Target, triosephosphate isomerase from Stramenopiles: MARKFLIGGNWKCNGTRENVAALVEVLNEGGEFPDNAEVVVAPPSIFLQTVKDTIRPDIKVSTQNVGKNVRPGAYTGELCASMIKDFGVEWVITGHSERRVGFGCAGESSDLIAEKSKVALDCGLNVIMCIGESLAVREANQTLELVLEDHMAAFLKTLEEADWSRVVVAYEPVWAIGTGVTASPAQAQEVHSAIRAWVGEKVSPAVAESLRIIYGGSVKSSNAAELATCPDIDGFLVGGASLKPDFVDIIKAVEGK

Starting design, an 83-residue minibinder: MSLIKLLARKLREIAAEFGVTAEEAEQFVHQYMSDANMTEDGEFDPELMRQLSPKEQDMLYEFAEMRAELKKLQAEQERRERQ

Co-folded model of the target and the binder:
């Protein structure tokens, strides 16, 4: 049985009330989505309520982050996993490359990201766990060493085998973000295949077969269909194009794949 | 020369021009050079530009030129490979 595609739209830190409403309208009017596509959007926290209340029911909502705190308390500003669950949101994103970089401050470590993911999983949330290498790492031919032995290894150390059923891994070739260069389908497939093989060896063959591994580089309607032909690409985590009508075309590009 | 090596070379050249490290330049590109910050014509959102220092604005324009060139080269390479 083929894995169901997951098409994630990460809106990042973008939006006004007006353009969020307009984007929701575009998505709601997008027509019938492919049967093999699961759609998730991640608006900024301040728009979670309005998006959840107005978006079509076959689009699920995600937060863009989660706090490591196991329970509510003295964590001013953090999104507690139990509060996200109580609110009625079922998805969170952890470890996005922008958070690993840190916005000019200290970025999040792989251990912190794994801790956040475990807390969210323990609350019954689904987690999109982001991994990926910088330009320097890619140029040095150390992509798989970093992605597997640092990023994925932190998750292996922290997660129990049963947790993986609520996990989606997003591979973000960071060097492709904003540079005008995209990973070729072959480059993306090579890493996705290596992640799956590693999961089969380190976790189990059953988890590897069911785990969705989505591509988070530059994805647009012009390249989505070709990327979707890759056996180990199970969808996308879309950035800039998720803020545009193009996102509907990306969703539809996986039909029949 | 691969597009990865060309990107790395151009990024290092711009970083040296502005007296920043290659790592700082990569982080700048990652943080500010998303498709959401650019018009369809490849120009930056005026509101973003107003928030940046003059040095940051100059760096952004240099990286925008790099981005446009690399997109063109990649598209041309892909057309030749389809022939």
């Amino acid at each position: 049985m083929a894995r169901k595609f997951l098409i994630g739209g990460n809106w990042k830190c973008n939006g006004t009330r007006e353009n969020v409403a307009a984007l929701v309208e575009v998505l709601n009017e997008g027509g019938e989505f492919p049967d093999n596509a699961e759609v998730v959007v991640a608006p900024p926290s301040i728009f979670l309520q309005t998006v959840k209340d107005t978006i079509r029911p076959d689009i699920k909502v995600s937060t863009q982050n989660v706090g490591k705190n196991v329970r509510p308390g003295a964590y001013t500003g953090e999104l507690c996993a139990s509060m996200i669950k109580d609110f009625g949101v079922e998805w969170v994103i952890t470890g996005h490359s922008e958070r690993r970089v840190g916005f000019g401050c200290a970025g999040e470590s792989s251990d912190l990201i794994a801790e956040k993911s475990k807390v969210a999983l323990d609350c019954g949330l689904n987690v999109i766990m982001c991994i990926g290498e910088s330009l320097a790492v890619r140029e040095a031919n150390q992509t798989l060493e970093l992605v597997l032995e640092d990023h994925m290894a932190a998750f292996l150390k922290t997660l129990e085998e049963a947790d993986w059923s609520r996990v989606v891994v997003a591979y973000e070739p960071v060097w492709a973000i904003g540079t005008g260069v995209t990973a070729s389908p072959a480059q993306a497939q090579e890493v996705h295949s290596a992640i799956r093989a590693w999961v089969g060896e380190k976790v189990s063959p059953a988890v590897a077969e069911s785990l969705r591994i989505i591509y988070g580089g530059s994805v647009k309607s012009s390249n989505a269909a070709e990327l979707a032909t890759c056996p180990d690409i199970d969808g996308f985590l879309v950035g800039g194009a998720s803020l545009k009508p193009d996102f509907v075309d990306i969703i539809k590009a996986v039909e029949g794949k | 020369m691969s597009l990865i090596k060309l990107l790395a070379r151009k990024l290092r050249e711009i970083a040296a021009e502005f007296g920043v490290t290659a790592e700082e330049a990569e982080q700048f590109v990652h943080q500010y050079m998303s498709d959401a910050n650019m018009t369809e014509d490849g120009e930056f959102d005026p509101e973003l530009m107003r928030q940046l220092s003059p040095k940051e604005q100059d760096m952004l324009y240099e990286f925008a030129e790099m981005r446009a060139e690399l997109k063109k080269l990649q598209a041309e390479q892909e057309r030749r490979e389809r022939q």

The site centers on a target loop running from Ile177 to Thr182, which binder helices 2 and 4 contact. Binder helix 1 lies against target Leu135, Arg138, Glu139 and Trp175, while helix 2 also reaches target Glu98 and Val101. All structures and effects described here come from calculation, with no experiment behind them.

## Mutant 1: Q27M+K71A

Computed binding is essentially unchanged, so the starting sequence remains the working design. Binder Met27 rests on target Val101 as glutamine does. Ala71 keeps the contact with target Gly180 and removes a positive charge near target Lys220, with no net benefit for the pair.

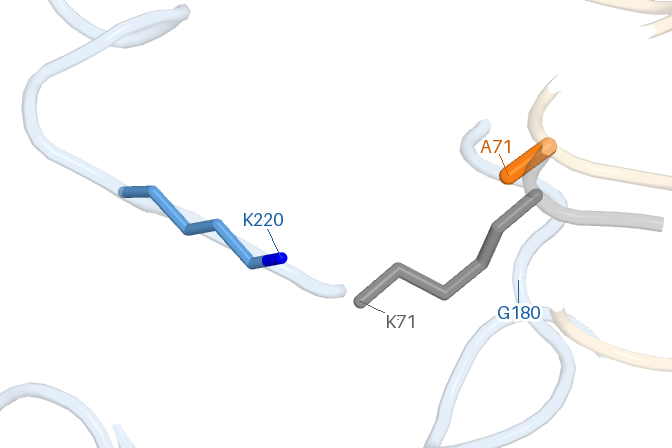
K71A beside target Gly180 and Lys220, with the old side chain gray, the new one orange and target residues blue. In every panel, a dashed line is a polar contact in that particular model; the text goes by what most predictions agree on, which may be fewer bonds.

## Mutant 2: A36L+R67H+L70T

The calculation favors this mutant, and it becomes the working design. Binder Leu36 reaches target Lys12, Gly240 and Leu243, where alanine hardly makes contact. His67 hydrogen-bonds to the backbone of target Gly180 in place of arginine's bond to Gly178, and the charge clash with Lys220 at this position disappears. Thr70 still touches target Val181 and adds a hydrogen bond to the Thr179 backbone. Any of the three could contribute.

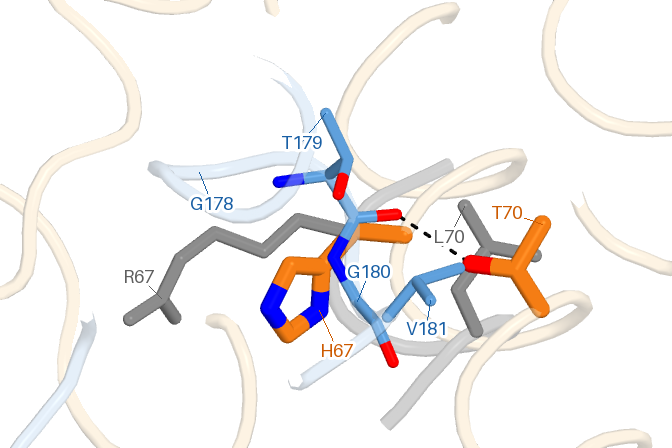
R67H+L70T with target Gly178, Thr179, Gly180 and Val181.

## Mutant 3: L7V+V29R+S34D

Computed binding goes up, and all three swaps are kept. Binder Val7 retains leucine's contacts with target Leu135 and Thr179. Arg29 lies along target Gly178 and Thr179 and hydrogen-bonds to the Ile177 backbone, which valine's side chain cannot do. Asp34 replaces a barely engaged serine and forms a salt bridge with target Lys12, although it sits near the like-charged Glu98. The new polar pairings plausibly outweigh that repulsion.

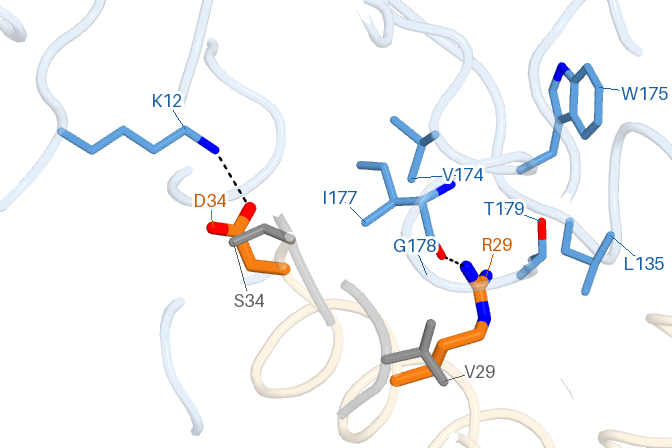
V29R+S34D with target Lys12 and the loop around Ile177, Gly178 and Thr179.

## Mutant 4: M33G+N37D

This pair is favored by the calculation and joins the working design. Binder Gly33 gives up methionine's packing on target Gly178. Asp37 hydrogen-bonds to that residue's backbone, where asparagine has no lasting contact, and binder Leu36 shifts from target Gly240 to Gly178. Removing the methionine may let its neighbors settle against the loop.

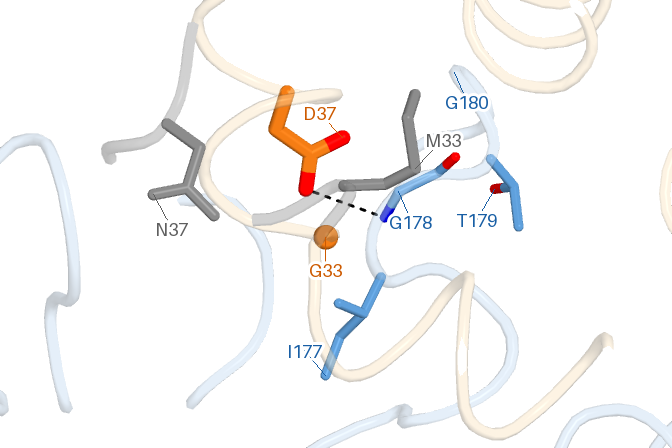
M33G+N37D near target Ile177 to Gly180, with the old binder laid onto the new pose.

## Mutant 5: I4L+L11Y

Computed binding falls sharply, and the working design stands. Binder Leu4 keeps isoleucine's contacts with target Arg138 and Trp175 but trades Glu139 for Leu135. Tyr11 loses leucine's light touch on target Leu135, and binder Glu26 loses its hydrogen bond to the Leu135 backbone. Helix 1 may be sensitive to side-chain shape, though neither swap is tested alone.

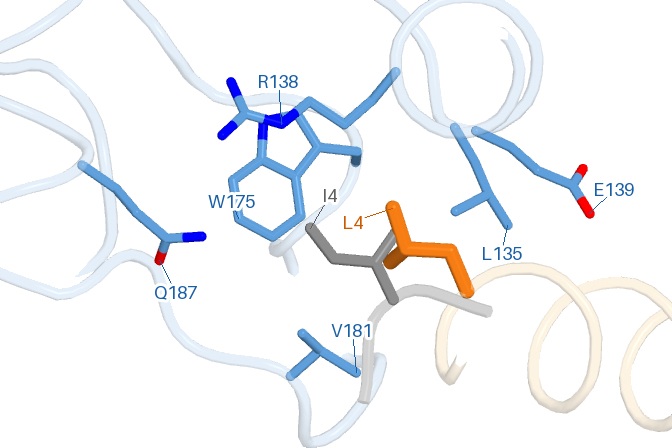
I4L among target Leu135, Arg138, Glu139 and Trp175.

## Mutant 6: H30Y+G33A

The calculation disfavors this combination, so it is dropped. Binder Tyr30 keeps histidine's hydrogen bond to target Ser97 but leaves Val101 for Val174 and Ile177, and Ala33 also packs against Ile177. Elsewhere some hydrogen bonds form, while the one from binder Glu26 to target Leu135 breaks. The contacts give no clear reason for the decline.

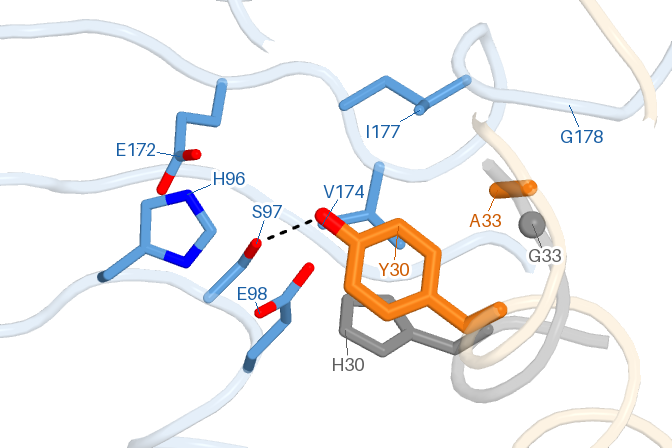
H30Y+G33A with target Ser97, Glu98, Val174 and Ile177.

## Mutant 7: D34E+M38R

Computed binding holds level, and neither swap is adopted. Binder Glu34 reproduces aspartate's salt bridge to target Lys12 and its proximity to Glu98, suggesting that either acid can serve. Arg38 loses methionine's contact with target Lys244 at no evident overall cost.

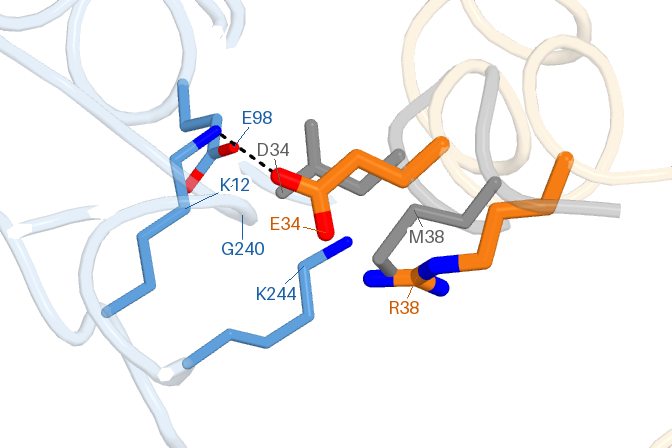
D34E+M38R with target Lys12, Glu98, Gly240 and Lys244.

## Mutant 8: L3A+K71F

This mutant is strongly disfavored by the calculation and is set aside. Binder Ala3 and Phe71 still touch target Val181 and Gly180 respectively, but binder Ala8 comes away from target Leu135 and Glu139. A smaller residue at 3 or a bulky ring at 71 might disturb the seating of helix 1.

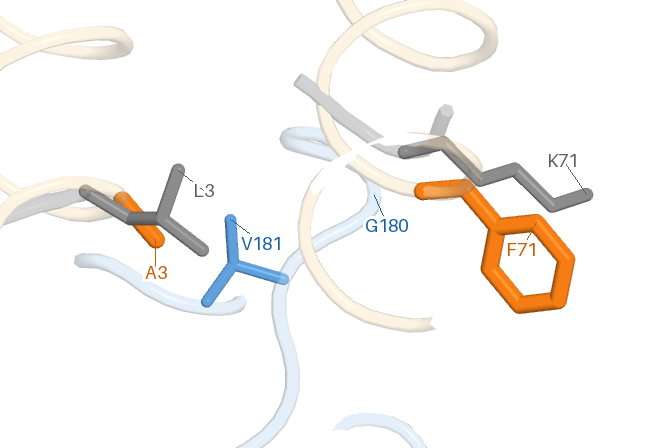
L3A+K71F beside target Gly180 and Val181.

## Mutant 9: R29Y+H67F

Computed binding drops steeply, leaving the working design as it is. The complex cannot be modelled reliably, so the new contacts are unknown. The swaps remove binder Arg29 and His67, which hydrogen-bond to the backbone at target Ile177 and Gly180, and large aromatic rings probably substitute poorly against this loop.

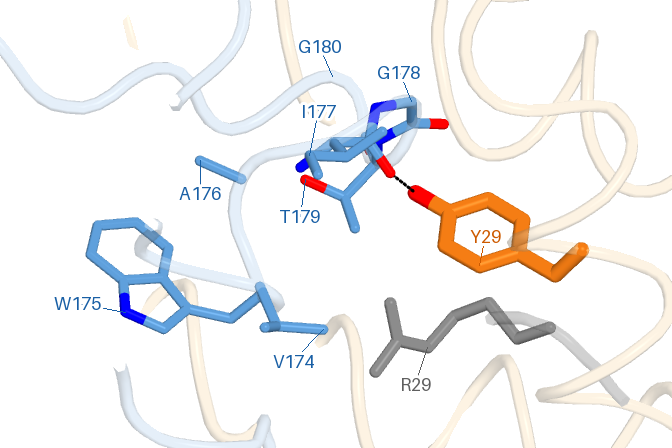
R29Y beside the target stretch from Val174 to Gly180.

## Mutant 10: I4Y+Q27G+R29A

The calculation comes out heavily against these swaps, and none is kept. Again no trustworthy binding arrangement emerges. Tyrosine may be too large for binder Ile4's place against target Arg138, Glu139 and Trp175, and Ala29 cannot make arginine's bond to target Ile177. Binder Gln27 only grazes target Val101, but glycine there could weaken helix 2.

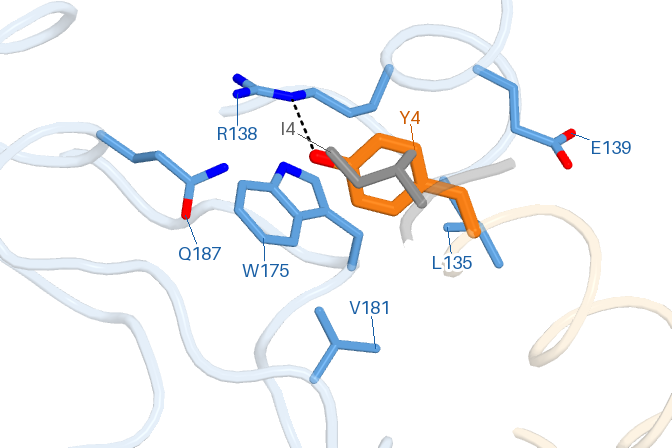
I4Y among target Leu135, Arg138, Glu139 and Trp175.

## Mutant 11: H30L+E81A

Computed binding rises, making this the working design. Binder Leu30 gives up histidine's contacts with target Ser97 and Glu98, including a hydrogen bond, and nestles among Val101, Val174 and Ile177. An aliphatic side chain suits that hydrophobic cluster. Binder position 81 has no steady target contact before or after, so H30L is the likelier cause, though it is not isolated.

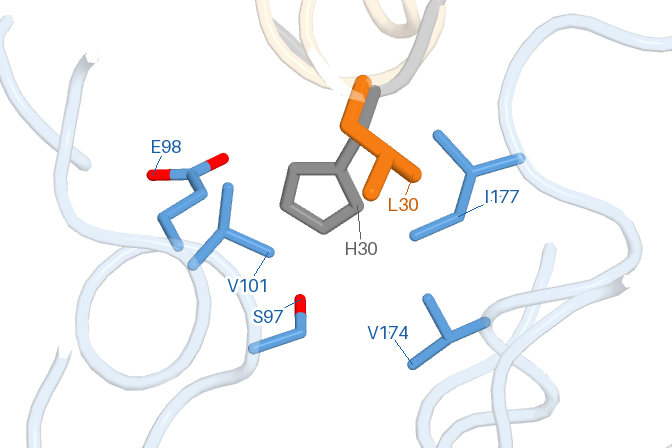
H30L with target Ser97, Glu98, Val101, Val174 and Ile177.

## Mutant 12: Q27L+L30H

Computed binding goes down a long way, and the mutant is discarded. Binder His30 recovers the hydrogen bond to target Ser97 but loses Val174 and Ile177. Leu27, like glutamine, only brushes target Val101. Q27L may share the blame, but the result supports the idea that hydrophobic packing at position 30 is worth more than that bond.

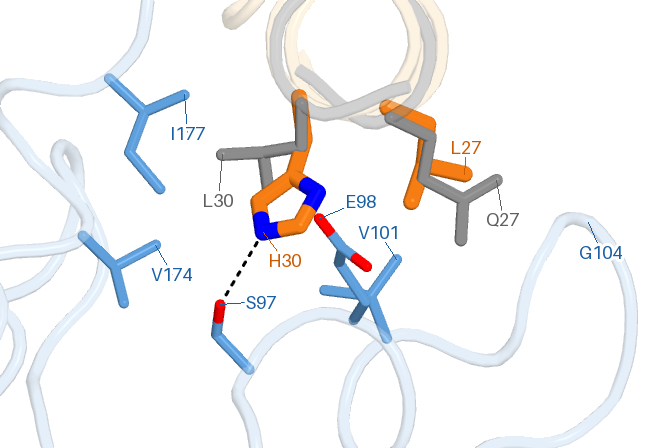
Q27L+L30H with target Ser97, Val101, Gly104, Val174 and Ile177.

## Mutant 13: V7Q+E43R

The calculation strongly disfavors the pair, so the working design is unchanged. Binder Gln7 touches target Leu135 and Thr179 as valine does, but brings a polar amide to a spot otherwise filled by valine or leucine, a likely penalty. Binder Met66 and Thr70 lose their hold on target Thr179, although Glu26 and Arg29 gain backbone hydrogen bonds. Binder position 43, in a loop, has no steady target contact either way.

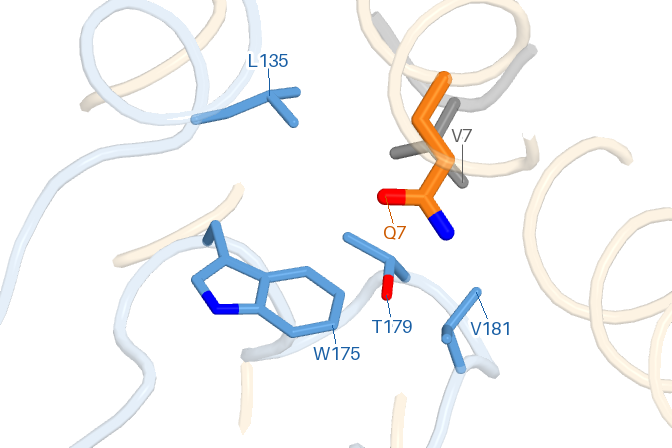
V7Q with target Leu135, Trp175, Thr179 and Val181.

## Mutant 14: A8V+Q74P

Computed binding declines severely, and the swaps are not carried forward. The modelled complex is too uncertain to read. Valine may crowd binder Ala8's position against target Leu135 and Glu139. Proline tends to break helices, and it removes binder Gln74, which packs on target Val181 and hydrogen-bonds to the Thr182 backbone.

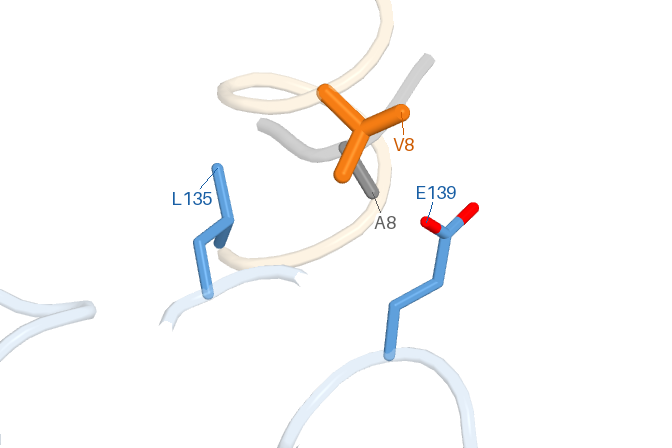
A8V beside target Leu135 and Glu139.

## Mutant 15: A8W+Q31R+L36I

This mutant is heavily disfavored by the calculation and is left behind. Binder Trp8 adds target Ala136 to alanine's contacts, but the salt bridge from binder Arg12 to target Glu139 disappears, as does the bond from binder His67 to target Gly180. Ile36 touches target Gly178 as leucine does, and position 31 stays unengaged. Crowding at position 8 would fit both the valine and tryptophan results.

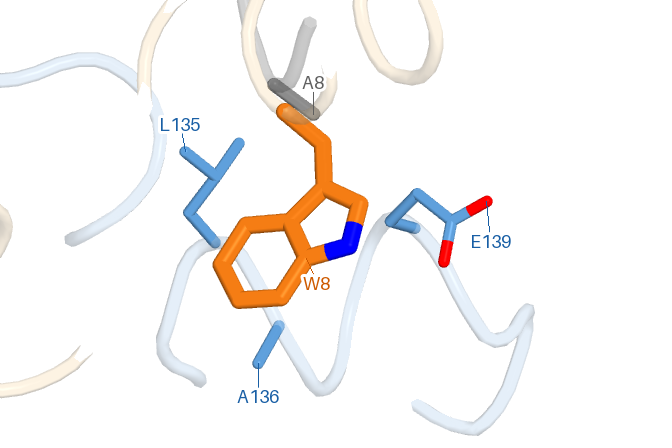
A8W with target Leu135, Ala136 and Glu139.

## The resulting design

The best design overall is mutant 11, which carries L7V+V29R+H30L+M33G+S34D+A36L+N37D+R67H+L70T+E81A. The calculation favors it over the start by a wide margin, and its interface is predicted with confidence.

Final sequence: MSLIKLVARKLREIAAEFGVTAEEAEQFRLQYGDDLDMTEDGEFDPELMRQLSPKEQDMLYEFAEMHAETKKLQAEQERRARQ

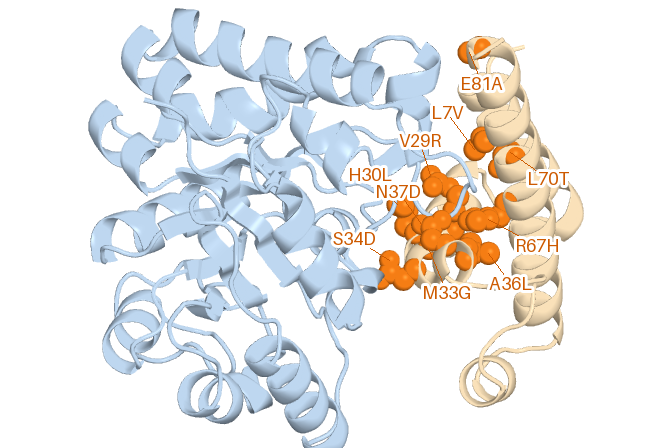
The whole final complex, target pale blue and binder pale orange, with side chains that differ from the start as orange spheres.

## What this target wants

The predictions favor polar side chains that pair with the backbone of the target's Ile177 to Thr182 loop: binder Arg29, Asp37, His67, Thr70 and Gln74, with Gly33 possibly making room and Leu36 packing alongside. They also favor leucine at binder position 30 against target Val101, Val174 and Ile177, and an acid at 34 facing target Lys12.

On helix 1, the preferred set is aliphatic Leu3, Ile4, Val7 and Leu11 with a small Ala8, plus Arg12 to pair with target Glu139.

Since swaps come in groups, the warnings are inferences. The predictions argue against added bulk at binder position 8, a polar residue at 7, aromatic rings at 4, 11, 29, 30 or 71, phenylalanine at 67, and proline at 74.